The target is an L,D-transpeptidase from Lactobacillaceae.

Target sequence: MTNQHEYFYKDGKLVLDSAVVTGKPGQDTPKGVDFVWNKTQNKTLTGKNDDGSNYASKASYWMPIDYTGVGLHDASWQPKFGGDWYKKHGSHGCVNNPVSFMAKLYAAVPLGTPVIVF

Starting binder sequence: QSKIEKLEELIKENKKELEEFAKKTSEKAAEIFKIILEAMEKFLLSSAENGDSDSDFDLLLVINTDEDLDESEIKPGFDDLFKIYKKLKKVLQ

Predicted complex (target, then binder):
């Protein structure tokens, strides 16, 4: 299995997969077992950058997985996915997906789906 | 015997088999299999308690390690793991 990659299994069968960008060092995507507890379209994601400045990023699809604000979403601002890109350009903890893939994932993933970050 | 008791018994039997397979693979691969198996067990036991035999076990896996995992070690274990899942799900049906 490839690092910086996301796999969706439906009833034991791999049906969707994509390269992703997880949290950068210092803002690591938390490892463990979570679940998709909500699904929202047209979400503005807000928070603070490392320097204390504010950010606001628009996502077409949002699936939160934990209680700290971490979730799955599309990231049109990311030029690359997978590999070592996350080390310098990773998110604030969320799992950034390509826009076209996130549309497919959002349509396929039901509420309550377990999300395992390894 | 309830479906729950039968499911727990089969989980115990298949868990031993998976643990023996994990001894023949890397520590990282074994850790992934253990976590997925635990999630499957929780899902199946919850489905049995709620009487919900039609729910699918869907899983979203995010690989956030320092290095790629060797597919030749991983894929056979995943294939076996999902075979175990299907066998266990039959108990609910």
């Amino acid at each position: 299995m490839t690092n910086q990659h996301e796999y969706f299994y439906k009833d034991g069968k791999l049906v969707l997969d994509s390269a992703v960008v997880t949290g950068k060092p210092g803002q690591d995507t938390p490892k463990g077992v979570d679940f998709v507890w909500n699904k929202t379209q047209n979400k503005t994601l807000t928070g603070k950058n490392d320097d204390g400045s504010n950010y606001a990023s628009k996502a077409s699809y949002w699936m939160p997985i934990d209680y700290t604000g971490v979730g799955l979403h599309d990231a049109s601002w990311q030029p690359k996915f997978g590999g070592d890109w996350y080390k310098k350009h990773g998110s604030h903890g969320c799992v950034n997906n390509p826009v076209s893939f996130m549309a497919k994932l959002y349509a396929a993933v039901p509420l309550g789906t377990p999300v395992i970050v390894f | 015997q309830s479906k729950i008791e039968k499911l727990e018994e089969l989980i115990k039997e298949n868990k031993k088999e998976l643990e023996e397979f994990a001894k023949k693979t890397s520590e990282k691969a074994a850790e992934i299999f253990k976590i997925i198996l635990e999630a499957m067990e929780k899902f199946l036991l919850s489905s049995a308690e709620n009487g919900d035999s039609d729910s699918d076990f869907d899983l979203l896996l995010v690989i956030n390690t320092d290095e790629d995992l060797d597919e030749s070690e991983i894929k056979p274990g995943f294939d076996d793991l999902f075979k175990i899942y299907k066998k266990l799900k039959k108990v609910l049906q």

Every structure and binding outcome we will look at comes from computation, and none is measured.

## Variant 1: D68->N

If we make D68->N in a binder loop, predicted binding stays about the same. Aspartate rests against target T2 and hydrogen-bonds to the backbone of target N3. Asparagine gives up the T2 contact but keeps the bond, so the negative charge seems dispensable. We keep the starting design.

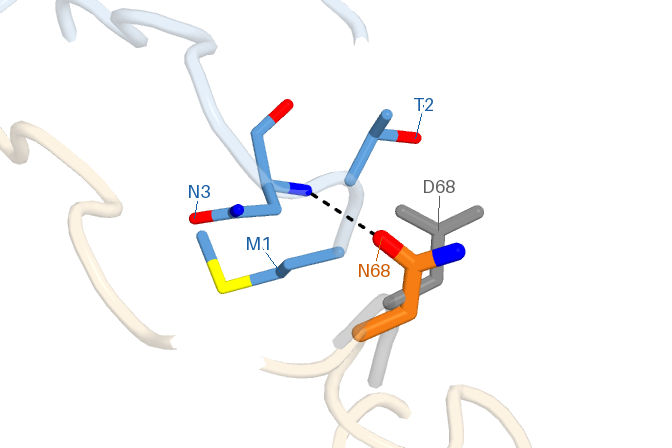
D68->N beside target M1, T2 and N3, with the old side chain gray, the new one orange and target residues blue. Here and below, any dashes link polar atoms that lie close in one sampled model; the text counts only contacts that most of the models share.

## Variant 2: L69->Y

Next door in the loop, L69->Y: computed binding stays put. Tyrosine, like leucine, touches target M1 and shares a backbone hydrogen bond with it. Binder D66 picks up a hydrogen bond to target Y86, to no evident benefit, and leucine stays.

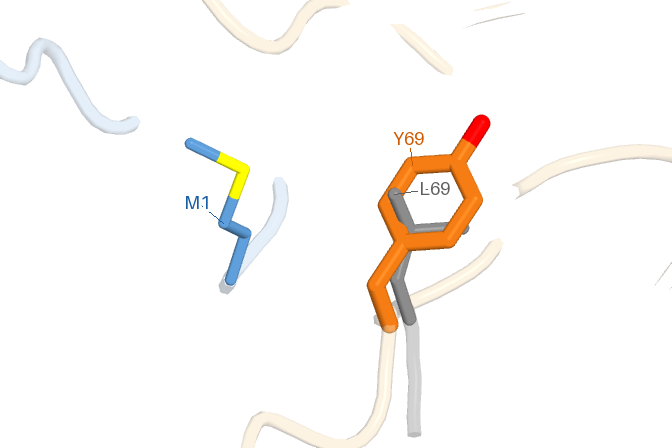
L69->Y with target M1.

## Variant 3: L59->I

The L59->I variant, in the binder's strand, shows essentially unchanged predicted binding. The backbone hydrogen bond to target Y9 holds, while the side chain trades target P114 for Y9 and still touches I116. This looks like an even exchange between greasy residues of equal size, and we leave it behind.

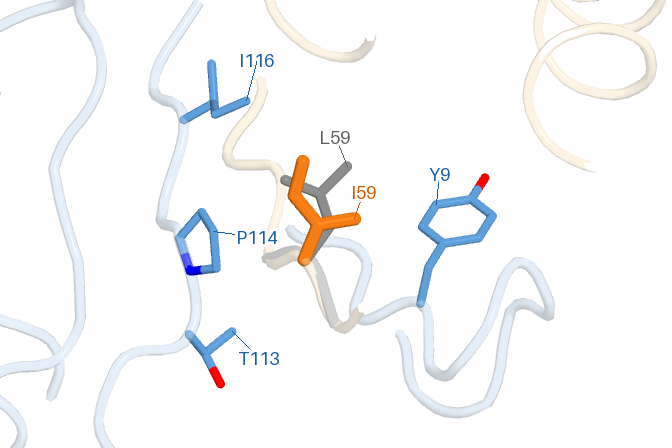
L59->I among target Y9, T113, P114 and I116.

## Variant 4: L69->I

The L69->I variant's affinity probably stays level with the best design so far. Isoleucine keeps the loop's backbone bond to target M1 but loses the side-chain contact, and binder L60 loses touch with target L105. Neither loss seems costly, but there is no gain to carry forward.

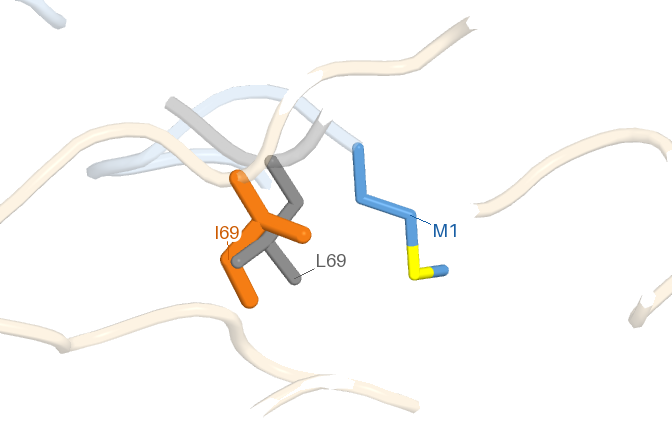
L69->I next to target M1.

## Variant 5: L69->F

If we make L69->F instead, modelled binding is again much the same, and leucine remains. Phenylalanine also keeps only the backbone bond to target M1. All three replacements preserve that bond, which suggests it matters more than the shape of the side chain.

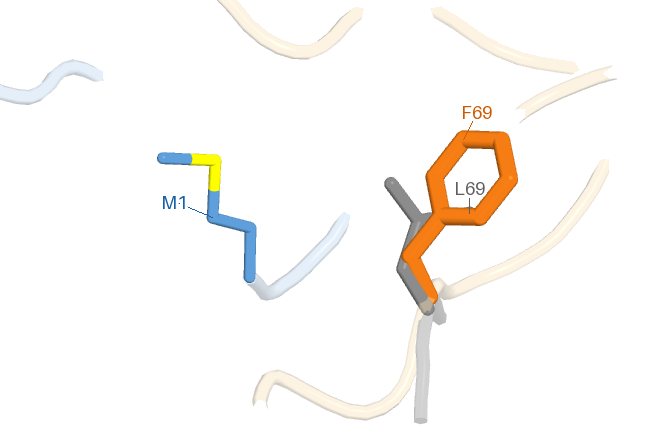
L69->F alongside target M1.

## Variant 6: K86->R

Now K86->R, in the binder's third helix: predicted binding holds steady. Lysine only grazes target D11, and arginine makes no lasting contact with the target. We are swapping one positive charge for another at the fringe of the interface, and we keep lysine.

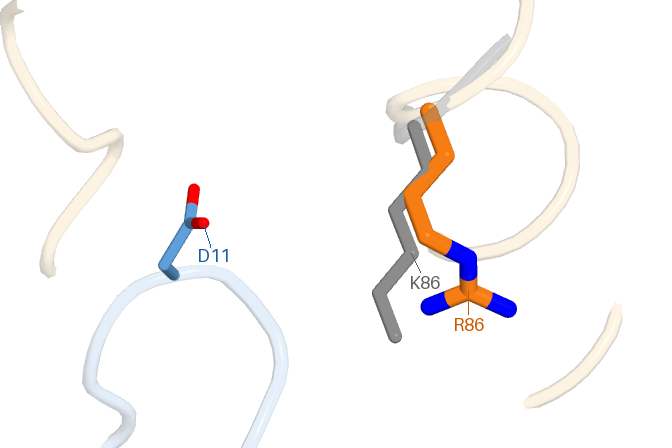
K86->R near target D11.

## Variant 7: F57->I

The F57->I variant, in the loop leading into the binder's strand, shows far poorer predicted binding and is dropped. Phenylalanine makes a backbone hydrogen bond with target D11. With isoleucine, the binder cannot be placed on the target with confidence, so we have no reliable new contacts to interpret.

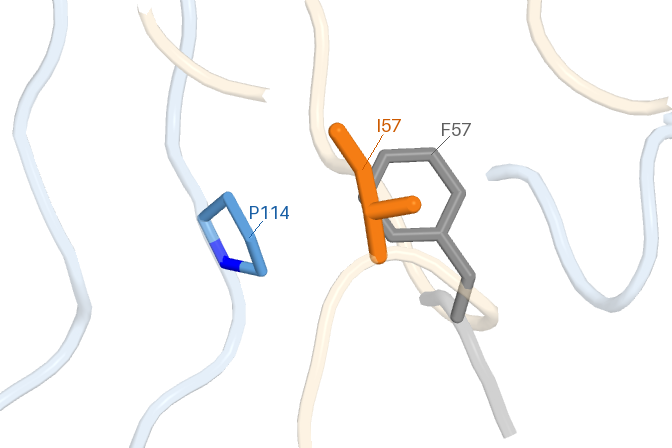
F57->I with target P114.

## Variant 8: E31->K

The E31->K variant's affinity probably matches that of the best design so far. In the binder's second helix, neither residue holds a contact with the target, which may be why reversing the charge is tolerated. Elsewhere, binder F82 trades target Y9 for D11, and binder F78 loses target M1. Glutamate stays.

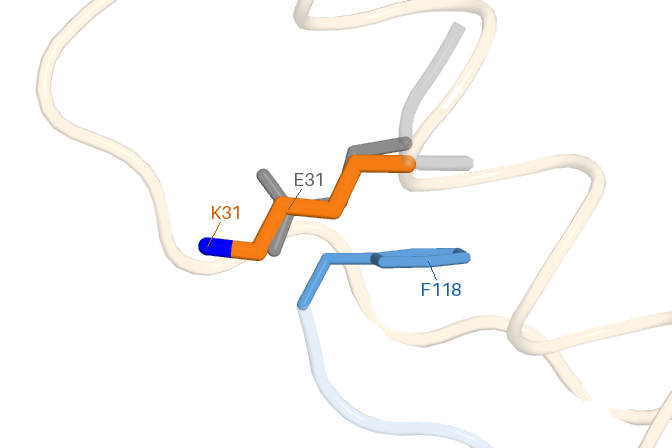
E31->K near target F118.

## Variant 9: V62->I

If we make V62->I in the binder's strand, expected binding hardly moves. Both residues touch target V95 and V117 and form backbone hydrogen bonds with I116 and F118. Isoleucine also reaches target E6, while binder L60 loses target L105. There is apparently room for an extra carbon but no reward, so we keep valine.

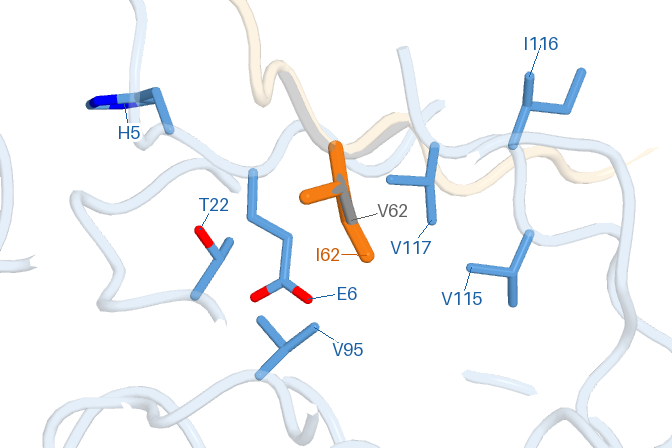
V62->I surrounded by target residues including E6, V95, I116 and V117.

## Variant 10: L59->F

Back along the strand, L59->F: predicted binding goes up. Phenylalanine keeps the backbone bond to target Y9 and lies against that tyrosine, giving up leucine's contacts with target P114 and I116. Elsewhere, binder V62 reaches target E6, binder L69 meets target F118, and binder E71 hydrogen-bonds to the backbone of target M1.

Remember that isoleucine also touches Y9, without benefit. So the gain may come from pairing two aromatic rings, or from the adjustments around them. This becomes the best design so far, and we build on it.

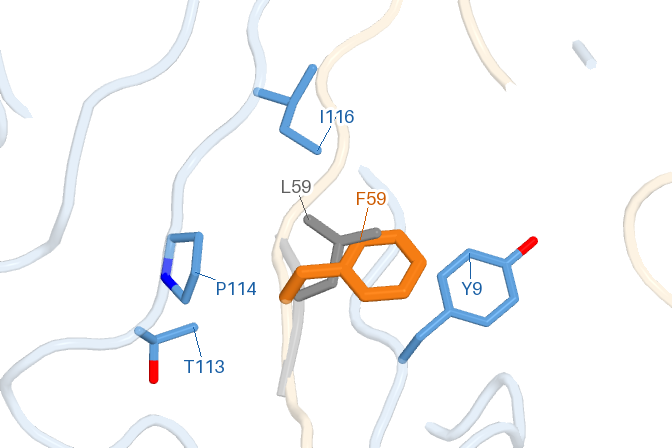
L59->F among target Y9, T113, P114 and I116.

## Variant 11: F57->L

The F57->L variant shows much weaker modelled binding, and we discard it. The loop's backbone bond to target D11 survives, but binder D56 loses its salt bridge to target K10. Binder E31 and L69 come away from target F118, while binder I36 and L61 gain contact with it. Since phenylalanine binds through its backbone, its ring may serve to hold the binder's own loop in shape.

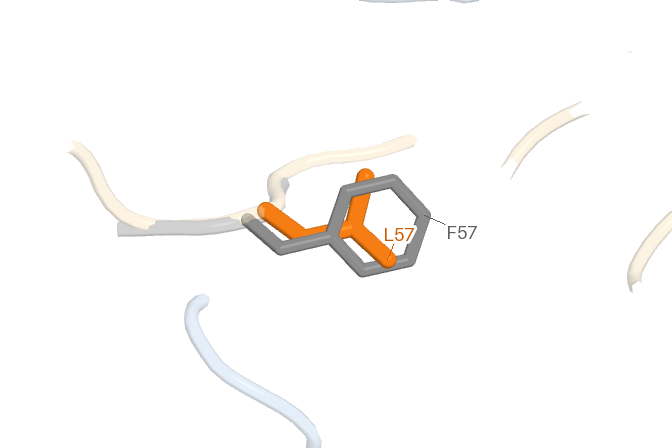
F57->L, with no target residue close enough to be drawn.

## Variant 12: I63->V

The I63->V variant's affinity probably sinks below the best design so far. At this end of the binder's strand, valine still touches target M1, T2, N3 and Y7 and keeps the backbone bonds to Q4 and H5. The losses lie elsewhere, including binder I35 against target F118 and the salt bridge from binder D56 to target K10. Perhaps the smaller side chain fills the space less snugly, though its own contacts don't explain the drop. Isoleucine stays.

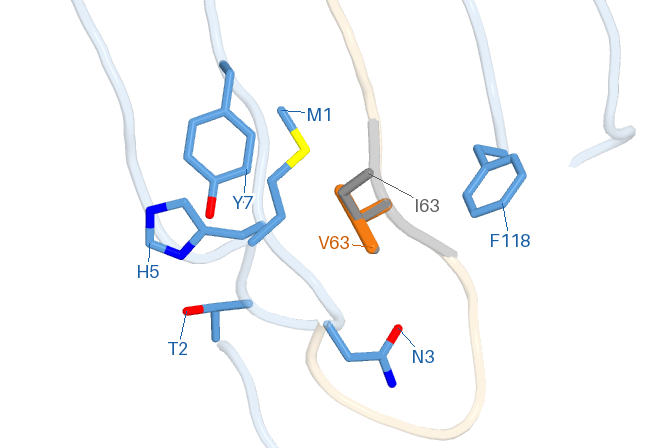
I63->V with target M1, T2, N3, H5, Y7 and F118.

## Variant 13: F57->S

If we make F57->S, predicted binding is severely compromised. Serine only brushes target K10 and D11, and the binder settles into a different position. The backbone bond to D11 passes to binder D58, bringing two negative charges close, and binder I35 leaves target I116 and F118. A small polar residue apparently cannot support this loop, so we keep phenylalanine.

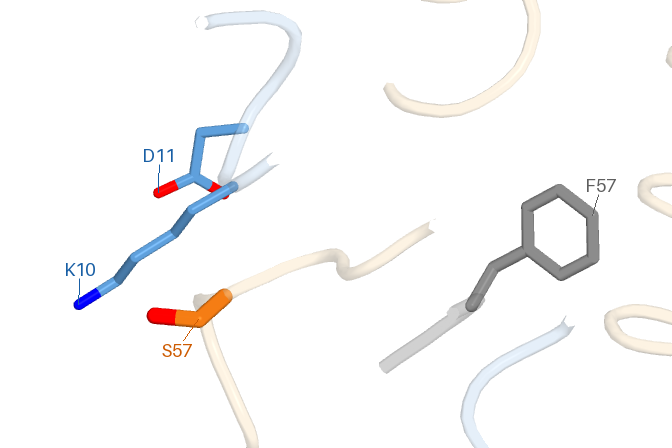
F57->S near target K10 and D11, with the old binder laid onto the new pose.

## Variant 14: D66->Y

In the loop after the binder's strand, D66->Y: computed binding goes down. Aspartate sits just within reach of target N3, whereas tyrosine bonds to N3 through its backbone and leans on target F118. But binder T65 loses those same contacts, and binder N64 trades a backbone bond to target K31 for one to Q4. The bulky ring seems to displace its neighbor, and we reject it.

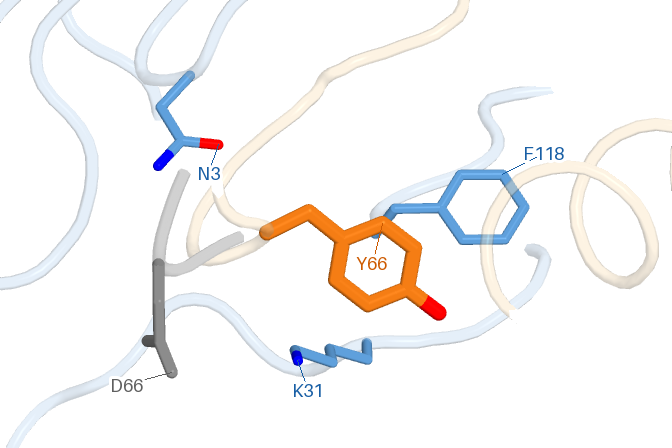
D66->Y with target N3, K31 and F118.

## Variant 15: F57->I

The F57->I variant, this time with F59 in place, shows far poorer predicted binding and is set aside. Isoleucine loses the backbone bond to target D11 and holds no other target contact. The salt bridge from binder D56 to target K10 goes too, as do binder I35's contact with target F118 and binder V62's with target V95. Being hydrophobic is evidently not enough at position 57.

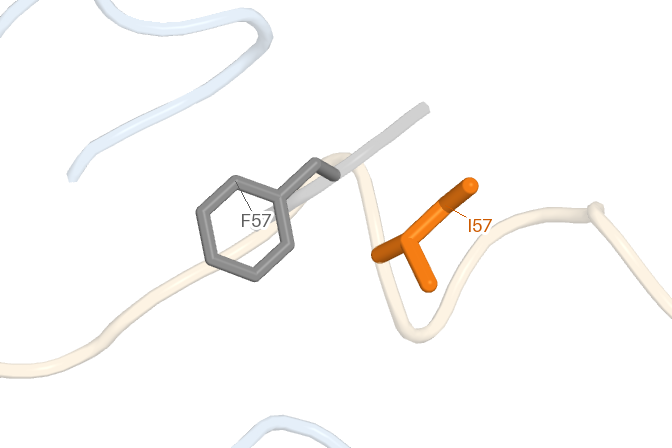
F57->I, with no target residue near enough to appear.

## Variant 16: I32->L

The I32->L variant's affinity probably rises above the best design so far. Both side chains reach from the binder's second helix to target F118, and now binder I63 touches that ring too. Leucine branches farther from the backbone and generally suits helices better, so it may let helix and strand close more neatly around F118. We carry it forward alongside F59.

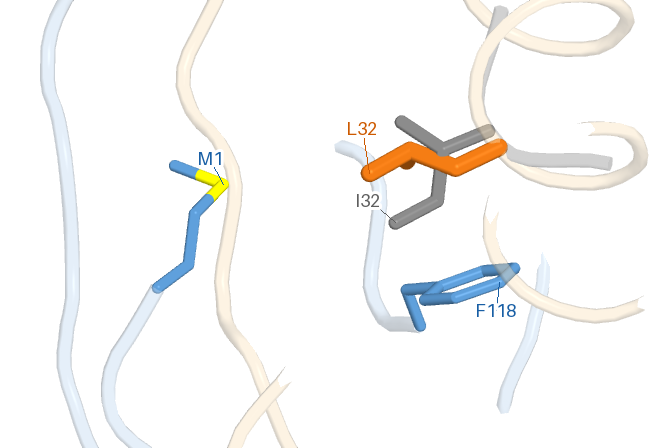
I32->L beside target M1 and F118.

## Variant 17: E71->K

If we make E71->K in the binder's third helix, predicted binding is largely untouched. Glutamate hydrogen-bonds to the backbone of target M1, while lysine makes only glancing contact there. That bond seems to contribute little, and with no gain from the swap, glutamate stays.

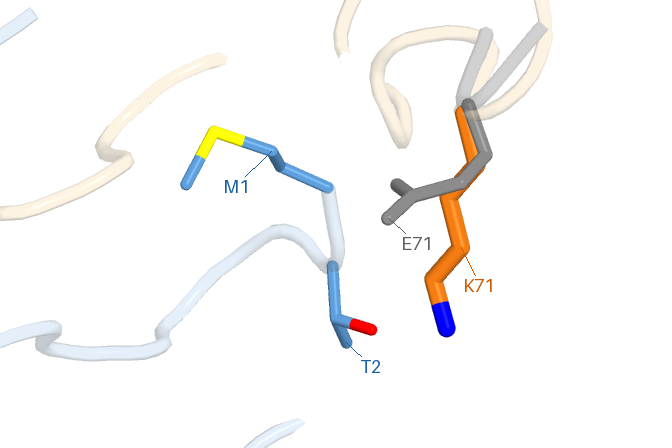
E71->K near target M1 and T2.

## Variant 18: L60->A

In the middle of the binder's strand, L60->A: modelled binding falls sharply. Leucine nestles among target E6, F8, L105, V109 and V115, with backbone bonds to P114 and I116. Alanine loses all of this and bonds to the backbone of target Y9 instead, as the binder moves and its I35 leaves target I116 and F118. Leucine likely anchors the strand in a mostly hydrophobic pocket that a methyl group cannot fill, so we keep it.

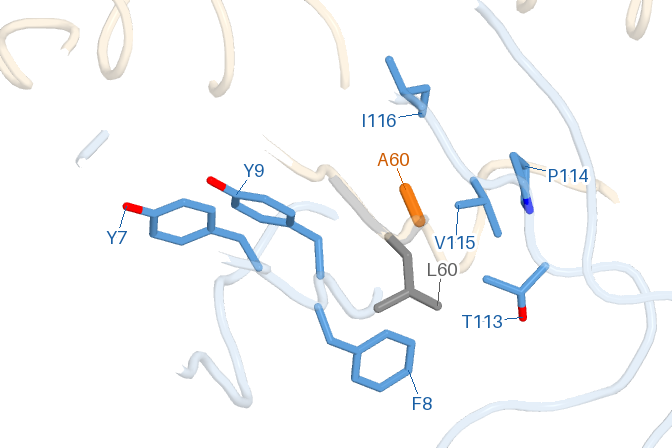
L60->A with target residues including F8, Y9, P114, V115 and I116.

## Variant 19: S46->K

The S46->K variant, in the binder's second helix, shows about the same predicted binding. Neither serine nor lysine keeps any contact with the target, so the added length and charge have no obvious partner. We retain serine.

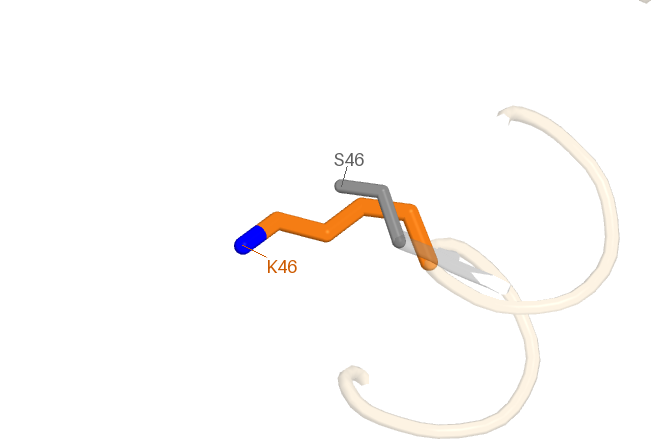
S46->K, with no target residue within drawing range.

## What this target wants

The best design overall carries L59->F and I32->L. It is predicted to bind far better than the start, with a confidently modelled interface.

Final binder sequence: QSKIEKLEELIKENKKELEEFAKKTSEKAAELFKIILEAMEKFLLSSAENGDSDSDFDFLLVINTDEDLDESEIKPGFDDLFKIYKKLKKVLQ

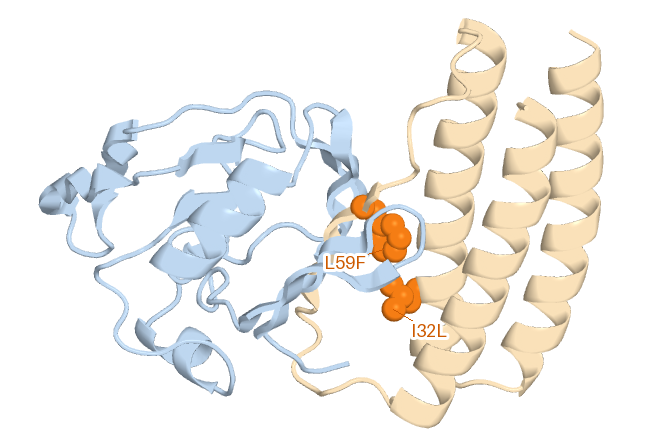
The whole final complex, with the target pale blue, the binder pale orange and the side chains that differ from the start as orange spheres.

So what do the predictions favor? At the center is a binder strand, residues 58 to 63, making backbone hydrogen bonds to two target stretches, Q4 to Y9 and P114 to F118. Along it, they favor an aromatic ring at 59 against target Y9, leucine filling the pocket at 60, valine or isoleucine at 62, and isoleucine over valine at 63. From the second helix, they prefer leucine at 32, which joins binder I35 against target F118.

Just before the strand, they strongly favor phenylalanine at 57 over isoleucine, leucine or serine, probably for structural reasons. Nearby, binder D56 and D58 pair with target K10, and binder K89 with target D11, although no mutation tests those charges directly.

The predictions argue against shrinking binder positions 60 or 63, or crowding the loop with tyrosine at 66. They are indifferent to the mutations tried at binder positions 31, 46, 68, 69, 71 and 86. What they reward is a well-supported strand and a close hydrophobic fit around target Y9 and F118.